The target is the ethanolamine utilization protein EutQ from Pseudomonadota.

Target sequence: MTTEKTLPRVMRFGDLAFQPREEKPEMAQLAEIVGEQDGTPLSAGYARLSNARIEWTVLYDEVVTVMEGSIKIHTPQGVLQAGPLDCIWLPAGTPLIYEAESALIHYCLHPSNWASARTAA

Starting antibody Fv, numbered sequentially along each chain: VH: EVQLVQSGAEVKKPGASVKVSCKASGYTFTKHIMHWVRQAPGQGLEWIGGINPLKGITKYRRKFQGRVTMTADTSTSTVYMELSSLRSEDTAVYYCTRLFFDAGSVAFKYWGQGTLVTVSS VL: DVQVTQSPSSLSASVGDRVTITCRSSQSLDDIDYFNGLSWYLHKPGKAPQLLIYGASYRASGVPDRFSGSGSGTDFTLTISSLQPEDFATYYCLQLNTSDGTFGQGTKVEIK

The predicted pose of the binder on its target:
């Protein structure tokens, strides 16, 4: 396997293939722009949330930007509420609940190998 | 829908090798770690190892190190497990199982149907 | 290497009984990158294992609410609040981390 980075490119939003989330697929669809497969420690993409209440613990440092709609993120420190153009900072280790009736978010996170590094391989 | 379909049953003699295949569908093959688990007759479940199909990186349980080789073919979305120098105690049902991530936790949610490997004289 | 010990190795119970199975790891699971890799499985002969609980306490989709998991550190518990006919099976816990995966030896739940 190579660690070479893929070339610079434009990822057109209208061409993105959103895929349902494996758990609670009716609540979230995701489209990754860049990630581990591009030889970069960054991962970024979009998520579309619909009547969502999703428990998660971020295993990475993440910035979430709201593109459309609004989102509430429940954390131990309180509820973070954001609308269009707002950004939410989520440090690794934060247990949370994503809550949204309708939202499109852009995420950027590090490291891109957060999942693969936590398994026996 | 995630599906894992394994190759058929095998009968082998001691000292031979066996190669079991696991064809994946319903998800992006290179984004998820594939693992192998076996169960010998009258015994519990035993983890063998896993492979990151994007990078070809493998990790094996120590007792199998040197006898097991896992590979992935991204063009066919298929993972292979080869076990060499077979002994009668290698008689077991072999499962491929895909790693599942949610809520900051890992588990084996998706399983192949199992492949019986019988080692006898 | 993390060792995982499951108790009891077998039990007999009747439909409607509350069943508790324990799993103990040789090392604390709290310190592995803010996640708990302890999960519980149901296994019947001739079928693939079925995930019941992940992250010690999260119920997988489609799993009835009579199944619950609890615990942290080294001690973990699977509870079936009211045993049903389809719950007679062998149950396994699994610890999975960055180095290896280790199943408990299994608990066979039999009809009394």
């Amino acid at each position: 396997m190579t660690t070479e980075k893929t070339l610079p490119r434009v990822m057109r939003f209208g061409d993105l293939a959103f895929q349902p989330r494996e758990e609670k697929p009716e609540m979230a669809q995701l489209a990754e722009i860049v990630g581990e497969q591009d030889g970069t420690p960054l991962s970024a993409g979009y998520a579309r949330l619909s009547n969502a209440r999703i428990e998660w613990t971020v295993l990475y440092d993440e910035v979430v930007t709201v593109m459309e709609g609004s989102i509430k993120i429940h954390t131990p420190q309180g509820v973070l509420q954001a609308g269009p153009l707002d950004c939410i900072w989520l440090p690794a280790g934060t247990p949370l609940i994503y809550e949204a009736e309708s939202a499109l978010i852009h995420y950027c996170l590090h490291p891109s190998n957060w999942a693969s590094a936590r398994t026996a391989a | 829908e995630v599906q894992l379909v394994q190759s058929g049953a095998e009968v082998k003699k001691p000292g031979a090798s066996v190669k079991v295949s696991c064809k994946a569908s319903g998800y992006t093959f290179t984004k998820h770690i594939m693992h192998w688990v076996r169960q010998a007759p009258g015994q519990g479940l035993e983890w063998i190892g896993g492979i990151n199909p994007l990078k070809g990186i493998t990790k094996y349980r120590r007792k199998f190190q040197g006898r097991v080789t896992m590979t992935a073919d991204t063009s066919t979305s298929t993972v292979y497990m080869e076990l060499s120098s077979l002994r009668s105690e290698d008689t077991a049902v072999y499962y491929c199982t895909r790693l599942f991530f949610d809520a900051g936790s890992v588990a084996f949610k998706y399983w192949g149907q199992g492949t019986l490997v019988t080692v006898s004289s | 290497d993390v060792q995982v010990t499951q108790s009891p190795s077998s039990l007999s119970a009747s439909v409607g009984d509350r069943v508790t199975i324990t799993c103990r790891s040789s090392q604390s699971l709290d310190d592995i990158d803010y996640f708990n890799g302890l999960s519980w499985y149901l296994h019947k002969p001739g079928k693939a294992p079925q995930l019941l609980i992940y992250g010690a306490s999260y119920r997988a989709s489609g799993v009835p609410d009579r199944f619950s998991g609890s615990g942290s550190g080294t001690d973990f518990t699977l509870t079936i609040s009211s045993l049903q006919p389809e719950d007679f099976a062998t149950y396994y816990c699994l610890q999975l981390n960055t180095s290896d995966g280790t199943f408990g030896q299994g608990t066979k739940v039999e009809i009394k």

All structures and outcomes here are computed predictions, and none has been confirmed by experiment.

Trial 1 makes the heavy-chain substitution A103F in CDR-H3, and predicted binding is far weaker than for the starting design, which remains the template. Ala103 lightly brushes the target strand formed by Glu55, Trp56 and Thr57. With phenylalanine there, the antibody cannot be placed on the target with confidence. A likely inference is that a methyl group fits beside this strand while an aromatic ring crowds it.

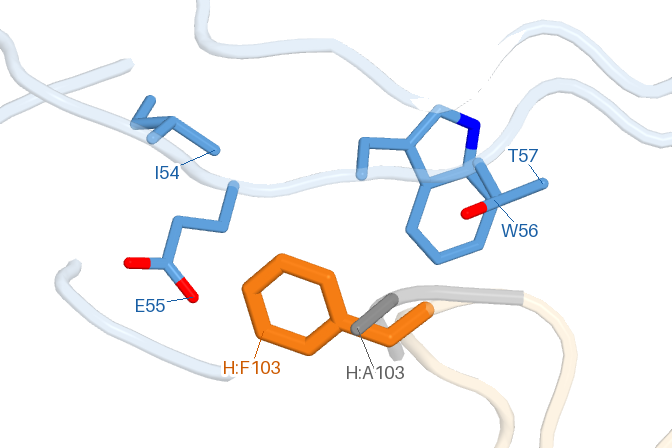
Heavy-chain A103F beside target Glu55, Trp56 and Thr57, with the old side chain gray, the new one orange and target residues blue. The close-ups each come from a single predicted structure, whose polar contacts are dashed; some don't hold up in repeat predictions, and the text doesn't count them.

Trial 2, heavy-chain K55L in CDR-H2, is strongly disfavored by the calculation. Lys55 lies against Glu36 on a target helix and forms a salt bridge with it. Leucine offers a hydrocarbon surface but no charge, and the variant has no reliable binding geometry, which suggests that the charge pair helps to position this loop.

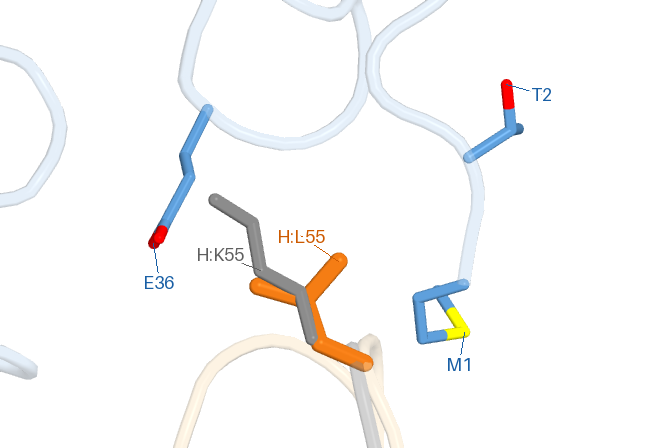
Heavy-chain K55L, overlaid on the template's pose, near target Met1, Thr2 and Glu36.

Trial 3 introduces heavy-chain K59L, also in CDR-H2, and gives much weaker predicted binding. Lys59 rests against Ala120 in the target's C-terminal tail, whereas the leucine variant yields no dependable complex. The lysine has no salt bridge with the target to lose, so its contacts do not explain the size of the effect.

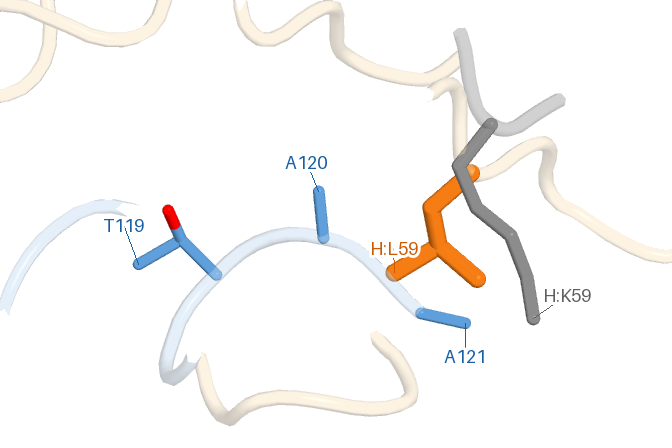
Heavy-chain K59L with target Thr119, Ala120 and Ala121.

Trial 4 combines heavy-chain F100Y with light-chain Y58H, and the calculation disfavors the pair. In the template, heavy-chain Phe100 in CDR-H3 leans on target Glu23, and light-chain Tyr58 in CDR-L2 just reaches target Glu55. One substitution adds a hydroxyl, and the other installs a smaller, more polar ring. The resulting complex is uncertain, and either change could be responsible.

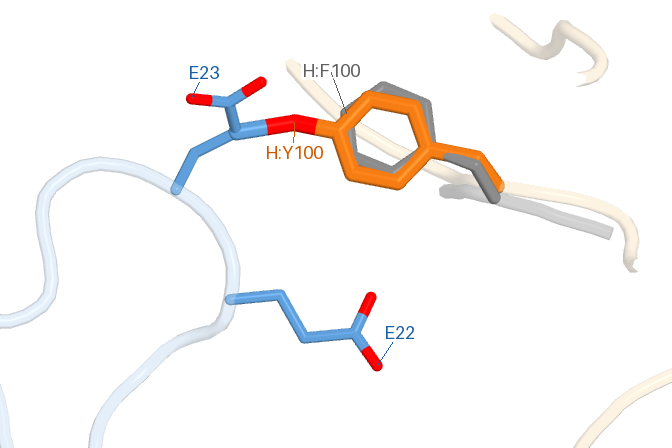
Heavy-chain F100Y next to target Glu22 and Glu23.

In trial 5, heavy-chain K31L and L54V together make predicted binding far weaker. Lys31 in CDR-H1 forms a salt bridge with target Glu32 and a hydrogen bond with Gln37, while Leu54 in CDR-H2 covers target Glu36 and Gln37. A leucine side chain can make neither polar bond, and valine has less reach than leucine. Both losses could contribute to the variant's lack of a well-defined placement.

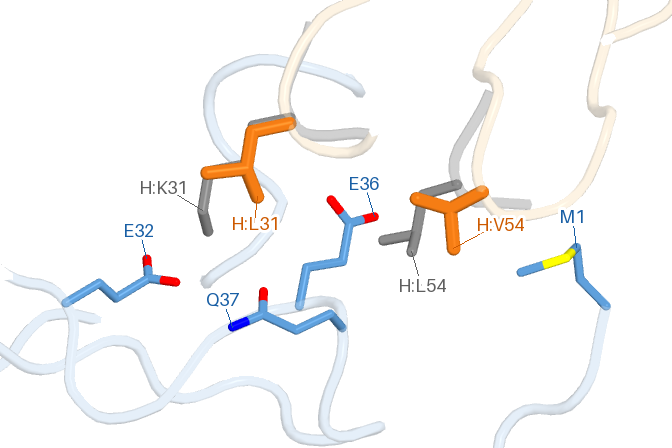
Heavy-chain K31L and L54V, overlaid on the template's pose, with target Glu32, Glu36 and Gln37.

Trial 6 makes heavy-chain F101I in CDR-H3, and predicted binding is stronger. Phe101 contacts target Ala115. Isoleucine keeps that contact and also settles against target Trp56 and Trp114. Although smaller, the branched side chain appears to fit this hydrophobic patch better than a flat ring does. This variant becomes the template.

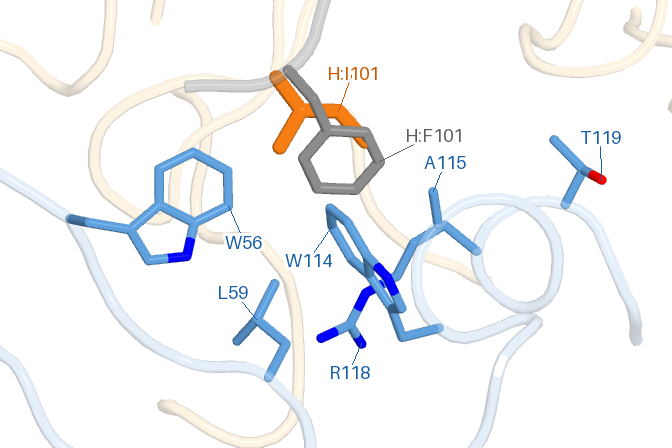
Heavy-chain F101I among target Trp56, Trp114 and Ala115.

Trial 7 pairs heavy-chain L54V with A103D and is heavily disfavored by the calculation relative to the new template. Valine shortens the side chain that meets target Glu36 and Gln37, and aspartate brings a negative charge to a position near target Glu55. Lost packing and charge repulsion are both plausible causes, but no trustworthy complex emerges, and neither substitution is tested alone.

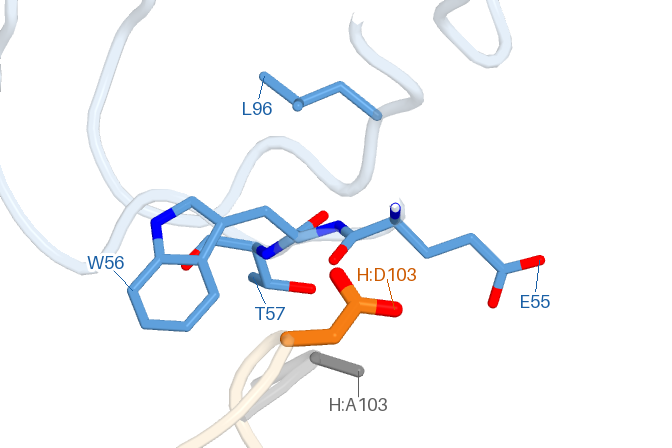
Heavy-chain A103D, overlaid on the template's pose, beside target Glu55, Trp56 and Thr57.

Trial 8, heavy-chain N52Q in CDR-H2, leaves predicted binding about the same. Asn52 makes glancing contact with target Glu36, Ser116 and Thr119. Glutamine, longer by a methylene group, sits more firmly against Ser116, but this brings no evident benefit, and the template keeps asparagine.

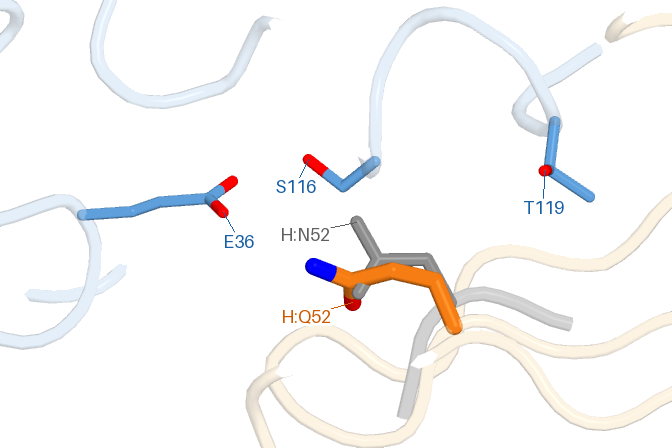
Heavy-chain N52Q with target Glu36, Ser116 and Thr119.

Trial 9 introduces heavy-chain H32Q in CDR-H1, and the calculation is essentially indifferent. His32 only grazes target Glu22, and glutamine has no persistent contact with the target. The imidazole ring therefore seems to contribute little to the interface. The template is unchanged.

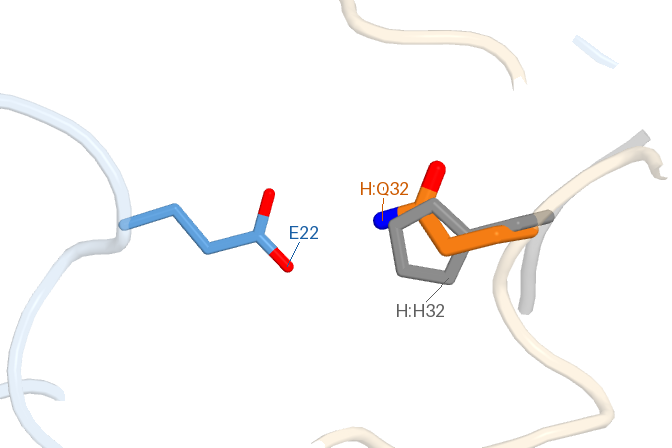
Heavy-chain H32Q near target Glu22.

In trial 10, light-chain F35W in CDR-L1 has little effect on predicted binding. Phe35 lies against target Leu59 and Arg118, and the larger indole retains both while extending to target Trp114. However, heavy-chain Ile101 loses its own contact with Trp114. The gain and the loss may cancel, and the substitution is not carried forward.

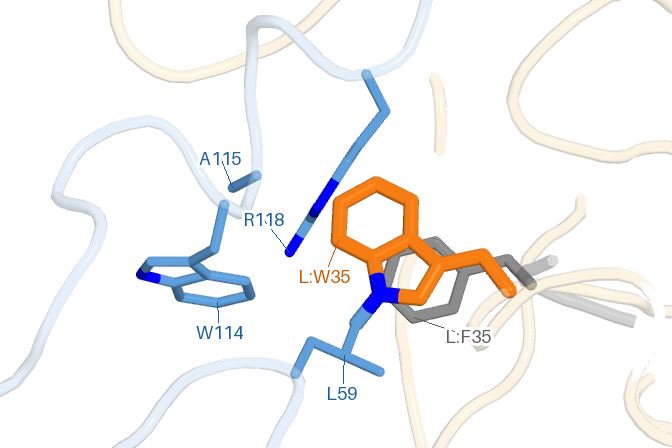
Light-chain F35W with target Leu59, Trp114 and Arg118.

Trial 11 combines heavy-chain I33Y and L54R, and predicted binding is weaker. In CDR-H1, Tyr33 preserves the isoleucine's contacts with target Ser116 and Thr119 and adds a hydrogen bond to the Ser116 backbone. Arg54 keeps the leucine's contact with target Gln37 and hydrogen-bonds to target Thr3, but neither it nor heavy-chain Lys55 now packs against Glu36. Looser packing on that helix may outweigh the added hydrogen bonds, and the pair is set aside.

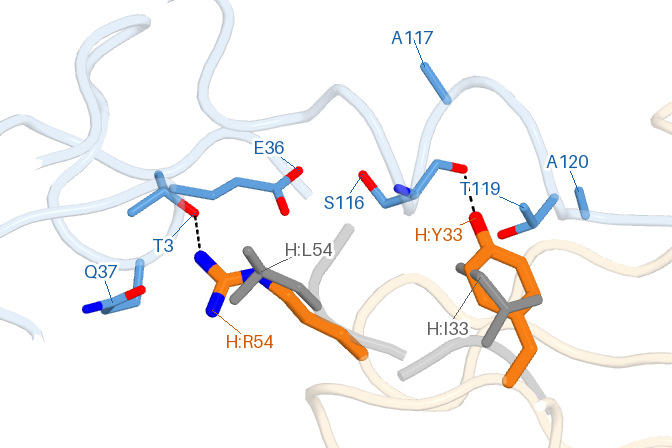
Heavy-chain I33Y and L54R with target Thr3, Glu36, Gln37, Ser116 and Thr119.

Trial 12, heavy-chain F100H with A103D, is disfavored by the calculation. His100 stays against target Glu23, as phenylalanine does, and adds hydrogen bonds to Glu22 and Glu23. Asp103 engages the target strand more closely than alanine, contacting Trp56 and hydrogen-bonding to the backbone and side chain of Thr57. Its carboxylate also sits close to that of Glu55, and heavy-chain Ile101 loses contact with Trp56. Repulsion and lost hydrophobic packing probably cost more than the new bonds return, although the two substitutions cannot be judged separately.

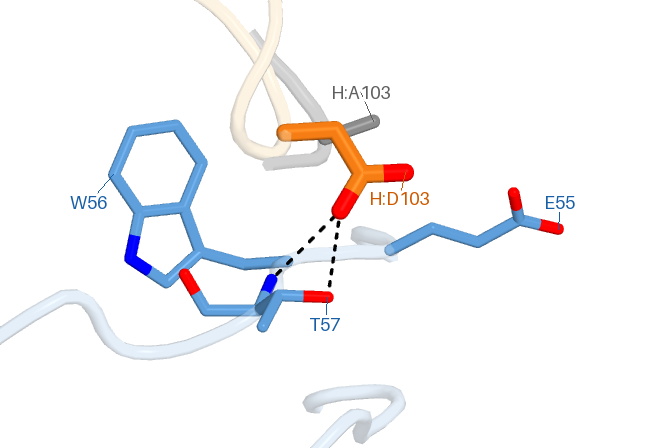
Heavy-chain A103D against target Glu55, Trp56 and Thr57.

Trial 13 combines heavy-chain I33N with light-chain F35Q, and the calculation favors the pair. Heavy-chain Asn33 gives up the isoleucine's packing with target Thr119 but stays against Ser116 and hydrogen-bonds to its backbone. Light-chain Gln35 keeps the phenylalanine's contact with target Leu59 and loses that with Arg118. Compact amides may suit this partly polar surface, but neither substitution can take the credit alone, and tyrosine also bonds to the Ser116 backbone in the disfavored pair of trial 11. Both substitutions enter the template.

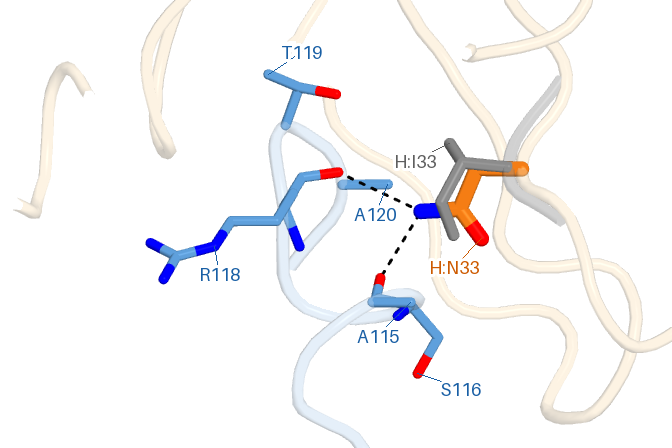
Heavy-chain I33N beside target Ser116 and Thr119.

With heavy-chain L99V in CDR-H3, trial 14 gives stronger predicted binding. In the current template, Leu99 only skims target Ala115, Arg118 and Thr119, whereas valine fits snugly against Thr119. Heavy-chain Val106 also comes to rest on Thr119, although heavy-chain His35 no longer packs there. Target Ala120 gains contact with the heavy-chain framework residue Trp47 and a backbone-to-backbone hydrogen bond with light-chain Asn97. The shorter side chain apparently lets the target's tail settle between the two chains, and it is carried forward.

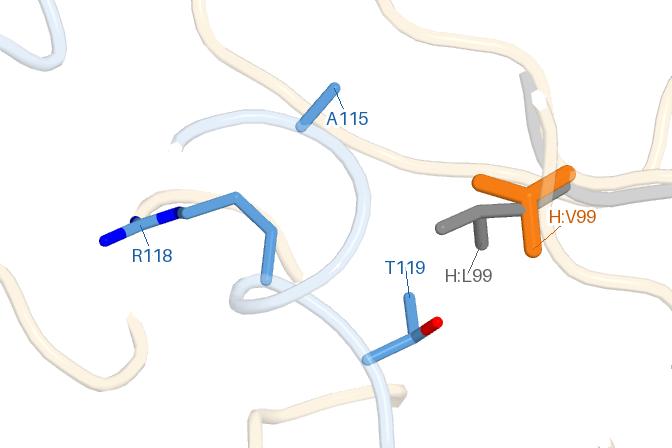
Heavy-chain L99V with target Ala115, Arg118 and Thr119.

Trial 15 makes light-chain N97T and T98D in CDR-L3, and predicted binding is weaker. Thr97 lacks the asparagine's backbone hydrogen bond to target Ala120 and only brushes the target, while Asp98 contacts target Arg118 as threonine does. Light-chain Asp33 gains a backbone hydrogen bond to Arg118, but light-chain Leu96 loses its packing with target Thr119, and the hydrogen bond from heavy-chain His35 moves from that residue's side chain to its backbone. Together these shifts suggest a less well seated tail, so the template is retained.

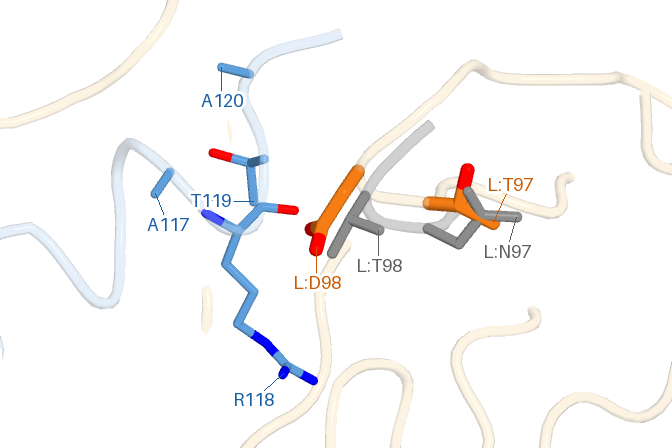
Light-chain N97T and T98D with target Arg118, Thr119 and Ala120.

The best design of the series is that of trial 14, which carries heavy-chain I33N, L99V and F101I and light-chain F35Q. Its interface is modelled with confidence, and its predicted binding is far stronger than that of the starting design.

Final sequence: VH: EVQLVQSGAEVKKPGASVKVSCKASGYTFTKHNMHWVRQAPGQGLEWIGGINPLKGITKYRRKFQGRVTMTADTSTSTVYMELSSLRSEDTAVYYCTRVFIDAGSVAFKYWGQGTLVTVSS VL: DVQVTQSPSSLSASVGDRVTITCRSSQSLDDIDYQNGLSWYLHKPGKAPQLLIYGASYRASGVPDRFSGSGSGTDFTLTISSLQPEDFATYYCLQLNTSDGTFGQGTKVEIK

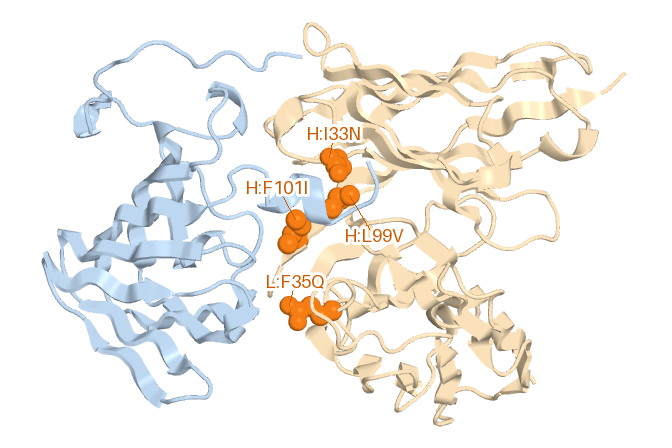
The whole final complex, with the target pale blue, the antibody pale orange and side chains that differ from the start shown as orange spheres.

Against EutQ, the predictions favor a binder that holds the C-terminal helix and tail with compact side chains. Branched aliphatic residues suit heavy-chain position 101, against target Trp56, Trp114 and Ala115, and heavy-chain position 99, where valine meets Thr119 better than leucine. Amides at heavy-chain position 33 and light-chain position 35 are favored as a pair, and the preferred complex keeps the backbone bond between light-chain Asn97 and target Ala120.

Around this core, the favored design matches the target's charges. Heavy-chain Lys31, Lys55, Arg98 and Lys109 pair with target Glu32, Glu36, Glu22 and Glu23, respectively, and heavy-chain Asp102 pairs with target Arg21. The predictions favor keeping heavy-chain position 103 small and uncharged, and they argue against leucine in place of heavy-chain Lys55 or Lys59. Heavy-chain Lys31, Leu54 and Phe100 also seem best retained, though that evidence comes only from paired substitutions. Extra hydrogen bonds are best avoided when they come with lost packing or an acid beside target Glu55.